# Mutating a nanobody against an MmcQ/YjbR family protein

The target was an MmcQ/YjbR family DNA-binding protein from Alphaproteobacteria.

Target sequence: MRLRVDHVPASPRTPVSRFVHRPLDGPFHSATQFEPPFPGPVAGKGHPFWVLEHRGHELHFASPEEIAHVIEVLGQRALPKPRALGAQQAAVNSHWLSRMDKAWLSWKVRQEIVRKLTEVLA

Starting nanobody, numbered sequentially along the chain: EVQLVESGGGLVQPGGSLTLSCAASGSSSGFSNTAWYRQAPGKKRELVAGIIGPNLIRYADSVKGRFTISRDNAKNSVYLQMNSLRAEDTAVYYCAVKETDDIDDRHWGQGTLVTVSS

The two are predicted to dock like this:
Amino acid sequence: MRLRVDHVPASPRTPVSRFVHRPLDGPFHSATQFEPPFPGPVAGKGHPFWVLEHRGHELHFASPEEIAHVIEVLGQRALPKPRALGAQQAAVNSHWLSRMDKAWLSWKVRQEIVRKLTEVLA
Amino acid sequence: EVQLVESGGGLVQPGGSLTLSCAASGSSSGFSNTAWYRQAPGKKRELVAGIIGPNLIRYADSVKGRFTISRDNAKNSVYLQMNSLRAEDTAVYYCAVKETDDIDDRHWGQGTLVTVSS
């Protein structure tokens, strides 16, 4: 299991973003201001984009707040259902947790994910 | 430049308690995460406890329920309350501060030795 930080030209969005960043100035896809905000660009590089890789699968994060959110969710011994995470009924099957590869959802693998992500933030 | 000074280490019997303190000086840029790490002789440095978000505190499994990390922003200080100490908690304890927006901006203190001896 490997973590890297890429840098990209435009502020990225990930499957986690809409569950963490609330748009302040319009619908999510057209908004330019969020609470909490997405990171600004690093001079000479671009916007940070975190990638956690394992066995050909990836988790993507656009912000430290997205990393913290995933730590909290995956760190629970019993995984919450997407509805309990504030997902609307129509969006339950499109929730980032519902889209994860089932091989990643075992307690052992989730503990490793949480440990790796905690090291990024700590 | 941020400087960190740990204190409160010492010799304690198993089952005893210690409070470690970490005083930060110098300017840190806005939002910062704080953590306690430890390193036992011959072992790699390991995360003990971290404040890694406004509402997110994480502990190593080996210290859960015994150790509590806290922060006093008015005193620019971080604490580690260690209860029910065991021989395996013997290590040099380091505080660390991670500044926002820079992966390489983690600052370390010099460490404080904790010895748990029966």
């Amino acid at each position: 299991m490997r973590l890297r930080v890429d840098h990209v030209p435009a502020s990225p969005r990930t499957p986690v973003s809409r569950f963490v960043h609330r748009p302040l100035d319009g619908p999510f896809h057209s908004a330019t201001q969020f609470e909490p905000p997405f990171p600004g660009p690093v001079a000479g590089k671009g916007h940070p984009f975190w990638v956690l890789e394992h066995r050909g699968h990836e988790l993507h994060f656009a912000s430290p707040e997205e990393i913290a959110h995933v730590i909290e969710v995956l760190g629970q011994r019993a995984l919450p259902k997407p509805r309990a995470l504030g997902a609307q009924q129509a969006a339950v099957n499109s929730h980032w947790l519902s889209r994860m590869d089932k091989a990643w959802l075992s307690w052992k693998v989730r503990q490793e994910i949480v440990r790796k992500l905690t090291e990024v933030l700590a | 430049e941020v400087q960190l000074v740990e204190s409160g280490g010492g010799l304690v019997q198993p089952g005893g308690s210690l409070t470690l303190s970490c005083a930060a000086s110098g300017s840190s840029s806005g939002f910062s995460n704080t953590a306690w790490y430890r390193q036992a002789p011959g072992k790699k440095r390991e995360l003990v406890a971290g404040i890694i978000g406004p509402n997110l505190i994480r502990y190593a499994d080996s210290v859960k329920g015994r150790f509590t990390i806290s922060r006093d922003n008015a005193k620019n200080s971080v604490y580690l309350q260690m209860n029910s100490l065991r021989a395996e908690d013997t290590a040099v304890y380091y505080c660390a501060v991670k500044e926002t927006d820079d992966i390489d901006d983690r600052h370390w203190g010099q460490g404080t030795l904790v010895t748990v001896s029966s």

All structures and outcomes here were computed rather than measured, with each design judged at its predicted interface.

## CDR1 and CDR2 beside the target's helices

The first variant, G53I, replaced a CDR2 glycine that had no steady contact with the target. Following this mutation, the binder was predicted to bind far more weakly than the starting design, which remained the baseline, the best design so far. The variant could not be placed reliably on the target, so no contacts explained the loss.

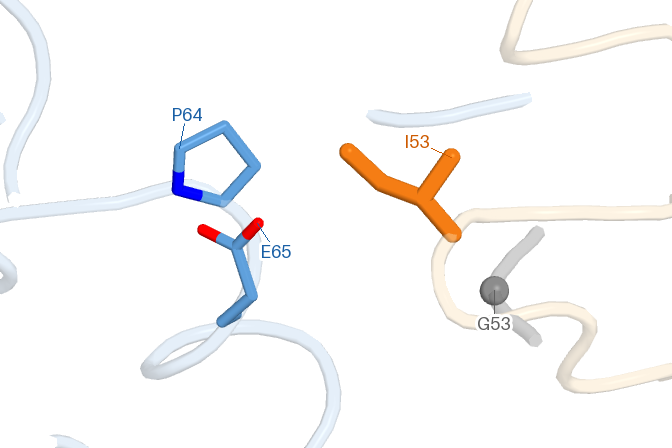
Binder mutation G53I near target P64 and E65, with the old side chain gray, the new one orange and target residues blue. These views use one predicted model apiece and draw its polar contacts as dashes; the text follows the consensus of the predictions, so the two can differ.

N33S shortened a CDR1 asparagine that hydrogen-bonded to the backbone of target L121. Modelled engagement was reduced relative to the baseline. The binding geometry was uncertain, though serine may have reached that backbone less easily in this setting.

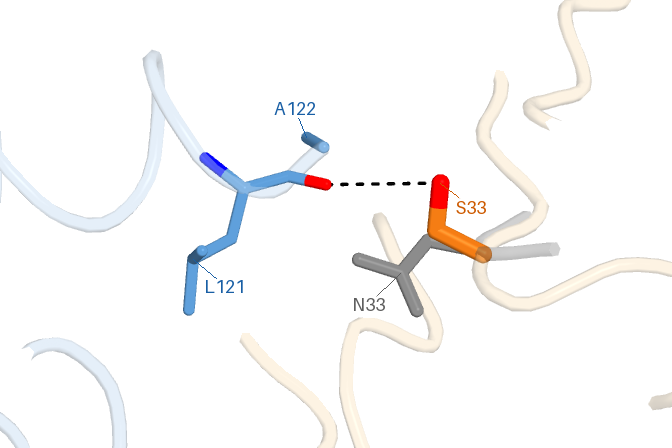
Binder mutation N33S near target L121 and A122.

N33S/T34M replaced that same partner of target L121 along with its neighbor, which made no lasting contact. The predicted affinity trailed the baseline's. Again no dependable complex emerged, and adding methionine had not rescued the serine.

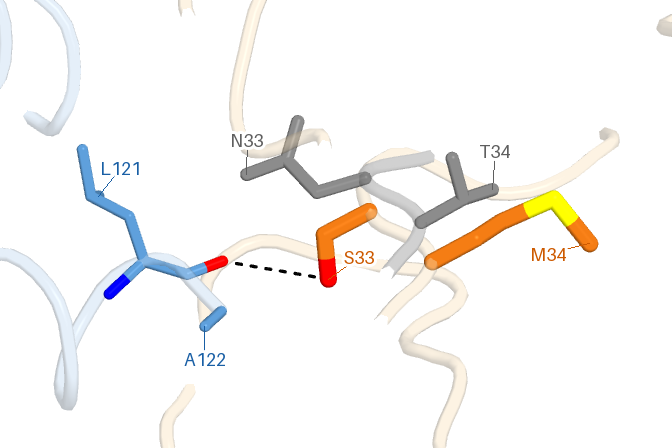
Binder mutations N33S/T34M near target L121 and A122.

I52L/D101Y changed a CDR2 isoleucine lying against target T118, L121 and A122, and a CDR3 aspartate without a steady partner. With this pair, the binder was expected to bind more tightly, and it became the baseline. Binder L52 kept the same contacts, while Y101 nestled against target W50, P64, V120 and L121 and hydrogen-bonded to W50 through its own backbone. An aromatic ring covering this nonpolar patch was a plausible source of the gain, although neither mutation was tested alone.

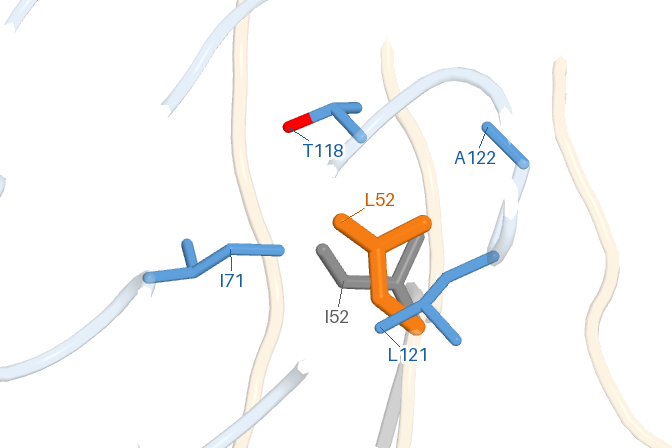
Binder mutation I52L among target I71, T118, L121 and A122.

N33S/T34M/G53I revisited earlier mutations on the new baseline, where binder N33 touched and hydrogen-bonded to target L121, and binder T34 and G53 had no stable contacts. The prediction placed this variant above the baseline, and all three mutations were carried forward. Binder S33 kept the hydrogen bond, M34 remained unengaged, and I53 lay against target E65 and A68. Mutations that had hurt earlier thus helped as a set, perhaps because I52L/D101Y had steadied the complex, or because the three depended on one another.

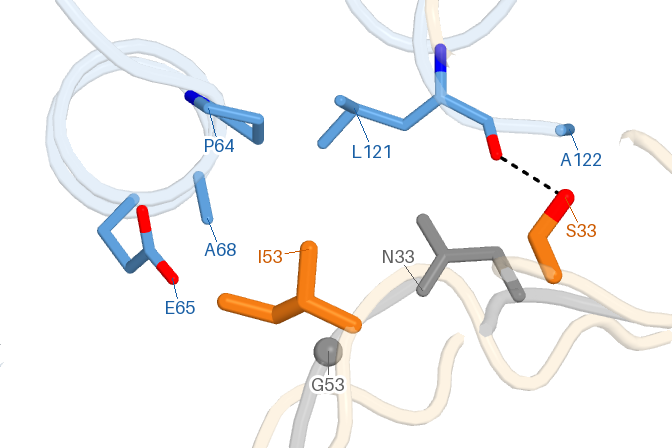
Binder mutations N33S/G53I with target P64, E65, A68, L121 and A122.

## CDR3 and the surface around target W50

R58K/Y101S/I103L altered three contacting residues. Binder R58 had rested on target I71, binder Y101 on target W50, P64 and L121, and binder I103 on target L3, R4 and V5. Following these mutations, predicted binding was far weaker. Binder K58 only grazed target T118, and binder S101 target V42, while the new leucine took over target W50 and P64. Serine was probably too small and polar to replace the ring, but its share of the loss could not be separated out.

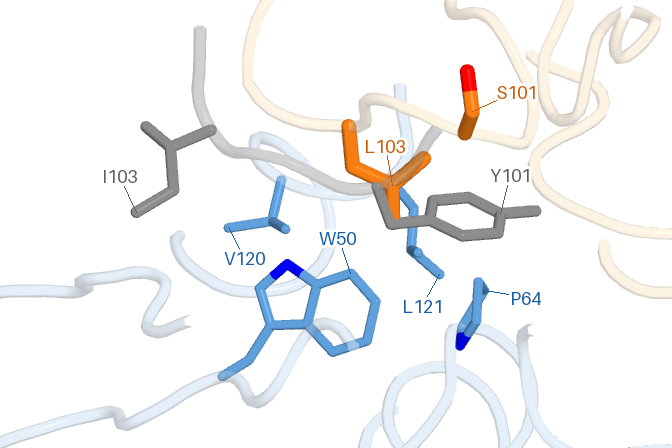
Binder mutations Y101S/I103L with target W50, P64, V120 and L121, the old binder overlaid on the new pose.

R58V/K98V replaced the arginine against target I71 and a lysine that touched target L121 and A122 and hydrogen-bonded to the V120 backbone. Computed engagement fell sharply relative to the baseline. Binder V58 met target T118, V98 only brushed target L121 and A122, and binder Y101 lost its hydrogen bond to target W50. Valine lacks both the reach and the side-chain donors of the original residues, which may have let CDR3 shift.

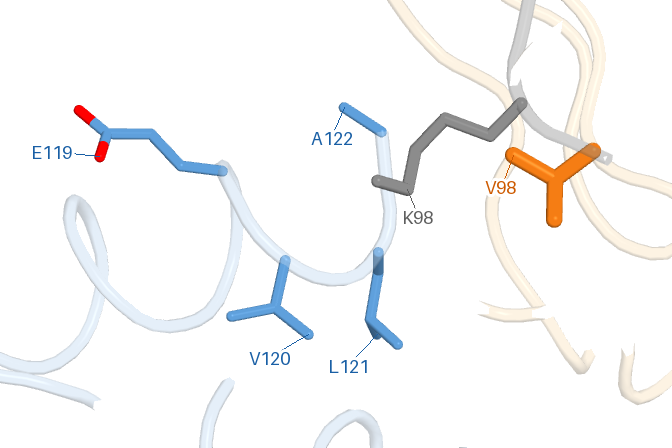
Binder mutation K98V beside target E119, V120, L121 and A122.

I103L, now alone, changed the isoleucine against target L3, R4 and V5. Its predicted affinity fell short of the baseline's. The leucine moved to target W50, P64, V120 and L121, and framework residue Y37 of the binder lost its hydrogen bond to the backbone of target A122. Leucine may have competed with binder Y101 for the same patch, so that new nonpolar contacts came at the expense of the overall fit.

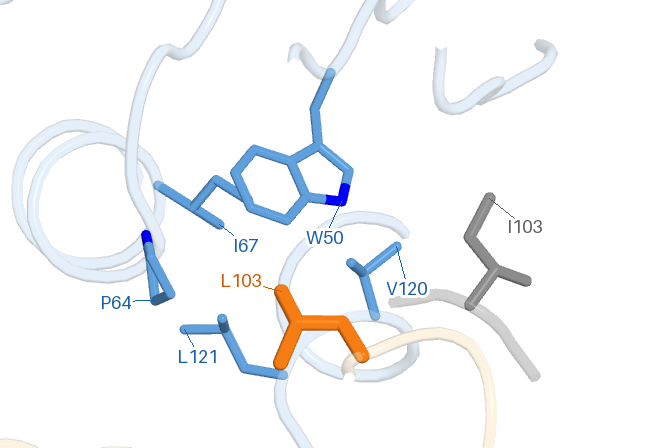
Binder mutation I103L with target W50, P64, I67, V120 and L121, the old binder overlaid on the new pose.

L56P/K98N/Y101R replaced the leucine against target A68 and E72, the lysine bonded to target V120, and the tyrosine on target W50, P64 and L121. With these mutations, the binder was expected to bind far less tightly. No trustworthy placement was found. Proline restricts the backbone and arginine would bring charge to a nonpolar patch, but no single mutation could be blamed.

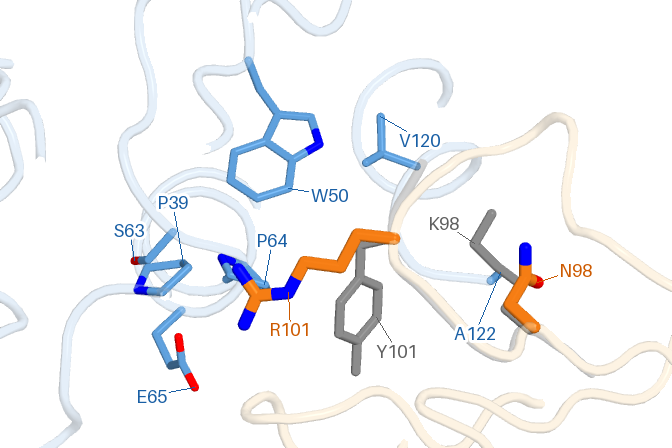
Binder mutations K98N/Y101R near target W50, P64, V120 and A122, the variant overlaid on the earlier pose.

D102G/R106Y changed an aspartate in faint contact with target V5 and an arginine that hydrogen-bonded to the backbones of target E119 and A122. The calculation put this variant far below the baseline. Its position on the target was unresolved. Glycine might have loosened CDR3, and tyrosine might have matched the backbone oxygens less well than arginine did.

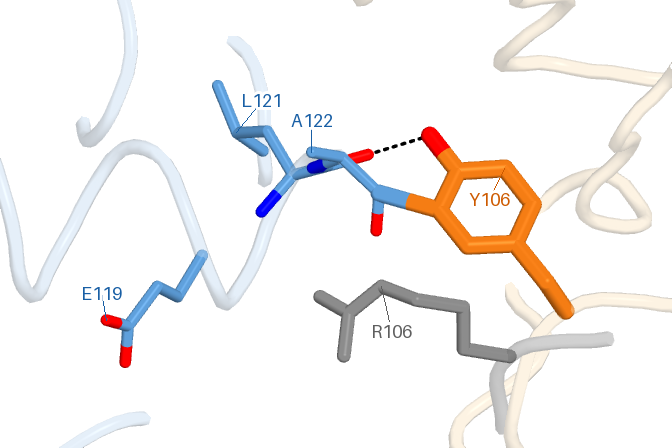
Binder mutation R106Y near target E119, L121 and A122.

I103Q put a polar amide in place of the isoleucine against target L3, R4 and V5. Following this mutation, the binder was predicted to bind more strongly, and it became the baseline. Binder Q103 merely skimmed target K45, but its neighbor D102 gained contact and a hydrogen bond with target H7. The benefit therefore seemed indirect: glutamine, less drawn to nonpolar surfaces than isoleucine or leucine, may have let the loop settle more favorably.

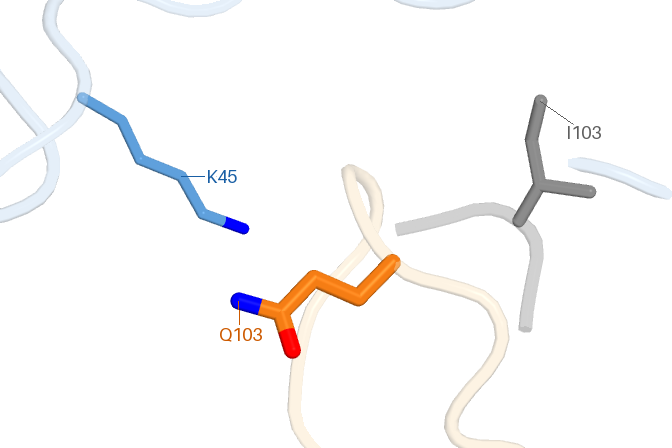
Binder mutation I103Q near target K45, the old binder overlaid on the new pose.

## The loops facing target L121 and H7

S33R put a long, charged side chain where serine hydrogen-bonded to the backbone of target L121. Modelled engagement was greatly reduced relative to the baseline. Arginine kept that bond and also pressed against L121, while binder Y101 lost both its contact with that residue and its hydrogen bond to target W50. The extra bulk probably displaced the tyrosine.

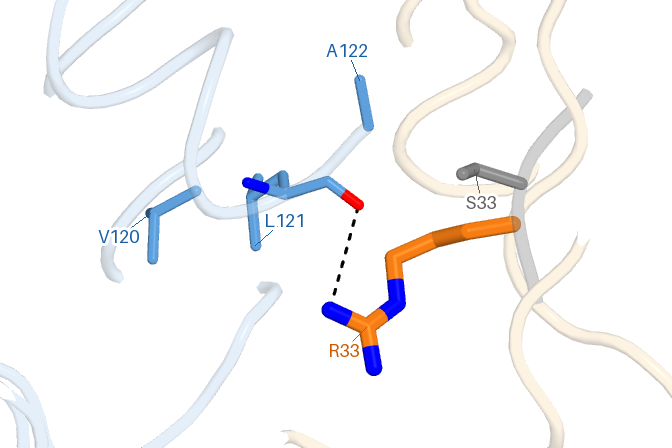
Binder mutation S33R beside target V120, L121 and A122.

L52W/K98M/D102L replaced the leucine on target L121 and A122, the lysine on target A122, and the aspartate that bonded to target H7 and touched P48 and W50. The predicted affinity lagged far behind the baseline's. Without a reliable complex, the cause stayed open, though crowding by tryptophan and the removal of two charged groups were both candidates.

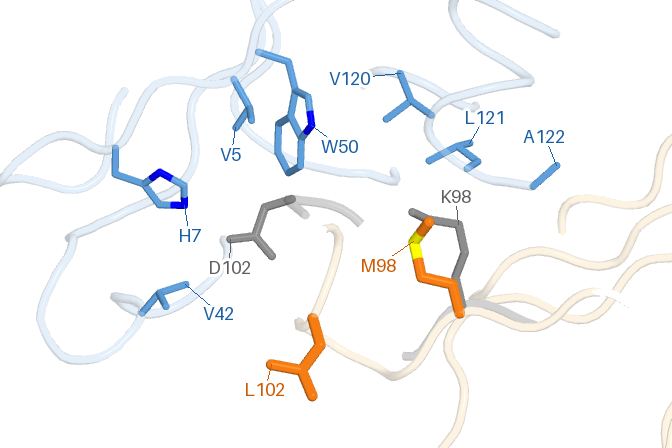
Binder mutations K98M/D102L near target H7, W50, L121 and A122, the variant overlaid on the earlier pose.

I53D/Y101F/D102N changed the isoleucine on target E65 and A68, the tyrosine on target P64 and L121, and the aspartate bonded to target H7. With this combination, the binder was expected to bind much less tightly. Its contacts could not be established. Aspartate near target E65 might have been repelled, but the two conservative mutations could also have contributed.

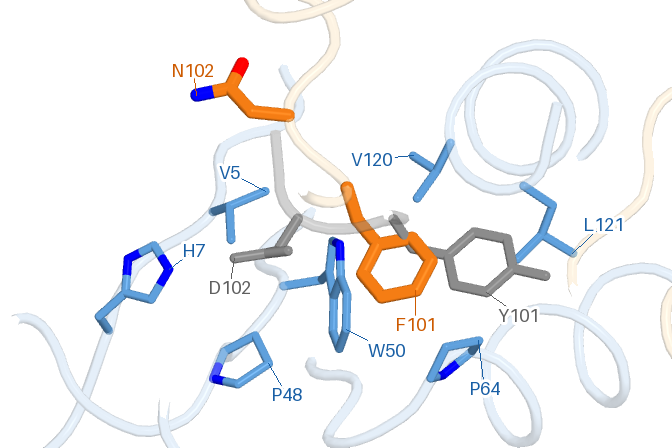
Binder mutations Y101F/D102N near target H7, P48, W50, P64 and L121.

D102M changed only the aspartate that engaged target H7, P48 and W50. The prediction ranked it far below the baseline. Methionine lay against target V42 and P48 with no bond to H7, and binder Y101 lost its hydrogen bond to target W50. This suggested that the short, polar aspartate both engaged the histidine and held the adjacent binder backbone in position.

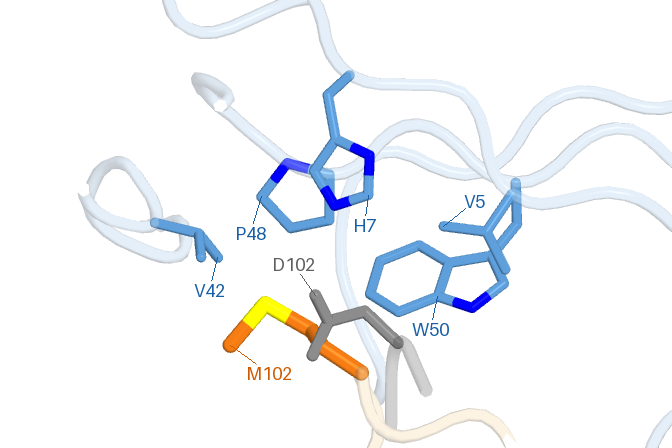
Binder mutation D102M among target V5, H7, V42, P48 and W50.

## The target's helices at E119 and E65

R106V removed the arginine that hydrogen-bonded to the backbones of target E119 and A122. Following this mutation, predicted binding was weaker than the baseline's. Valine made only glancing contact with A122. Backbone oxygens at the end of a helix often lack partners, and arginine probably supplied donors that valine could not.

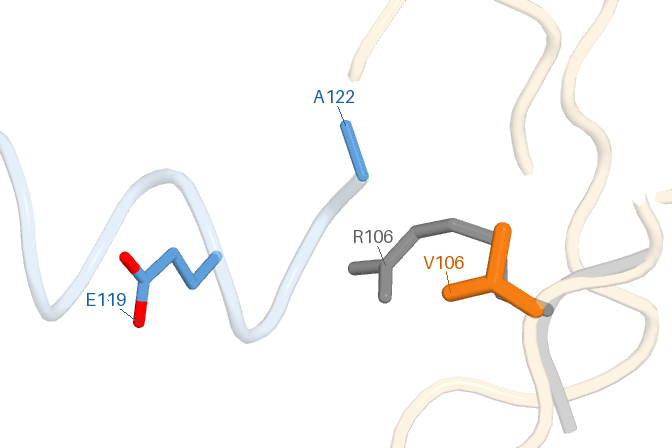
Binder mutation R106V beside target E119 and A122.

I53F enlarged the side chain resting on target E65 and A68. Computed engagement dropped far below that of the baseline. Phenylalanine shifted to target P64 and E65, while binder Y101 and D102 lost their hydrogen bonds to target W50 and H7, respectively. Because the tyrosine also used target P64, the added ring may have crowded CDR3 out of position.

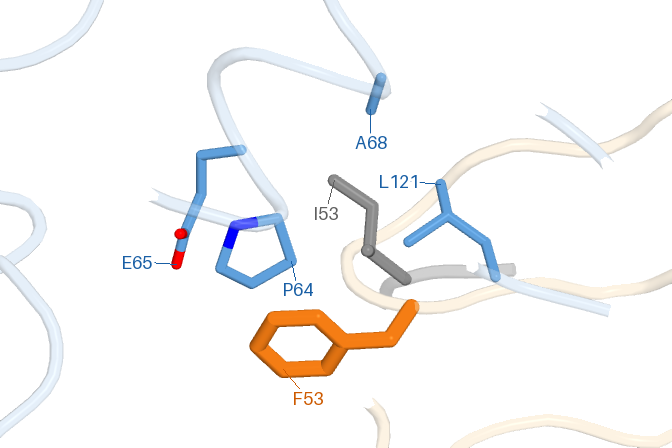
Binder mutation I53F with target P64, E65, A68 and L121.

## The whole interface

The best design was the baseline established by I103Q, carrying N33S/T34M/I52L/G53I/D101Y/I103Q. It was predicted to bind far better than the starting nanobody, with a confidently modelled interface.

Final sequence: EVQLVESGGGLVQPGGSLTLSCAASGSSSGFSSMAWYRQAPGKKRELVAGILIPNLIRYADSVKGRFTISRDNAKNSVYLQMNSLRAEDTAVYYCAVKETYDQDDRHWGQGTLVTVSS

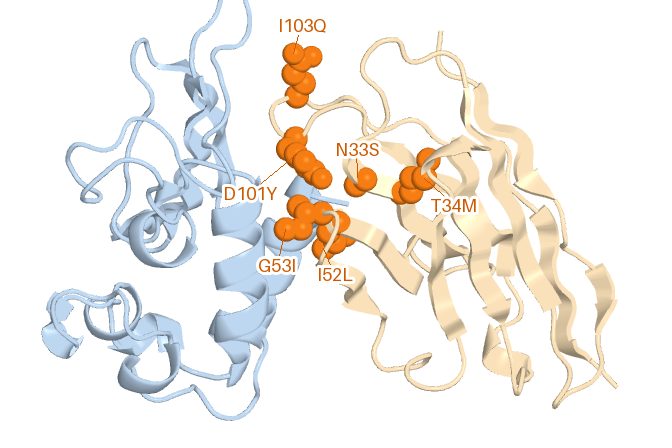
The final complex, with the target pale blue, the binder pale orange and side chains that differ from the start as orange spheres.

In CDR3, the predictions favored tyrosine at binder position 101, against target P64 and L121, followed by aspartate at 102 to bond with target H7 and polar glutamine at 103. Every variant seen to lose the hydrogen bond from the backbone of position 101 to target W50 fared far worse.

Around the target's C-terminal end, they favored arginine at binder position 106 and a compact polar residue at 33, both bonding to target backbone, with binder L47 and L52 providing nonpolar cover. Along the target helix spanning E65 to E72, they favored the binder's aliphatic I53 and L56. Binder R58 and K98 also seemed worth keeping, although they were only ever changed alongside other residues.

The predictions argued against bulky residues at binder positions 33 and 53, nonpolar replacements at 102 and 106, and leucine at 103. A new contact was often a poor trade when it disturbed CDR3, and mutations that failed on one baseline could still help in combination on another.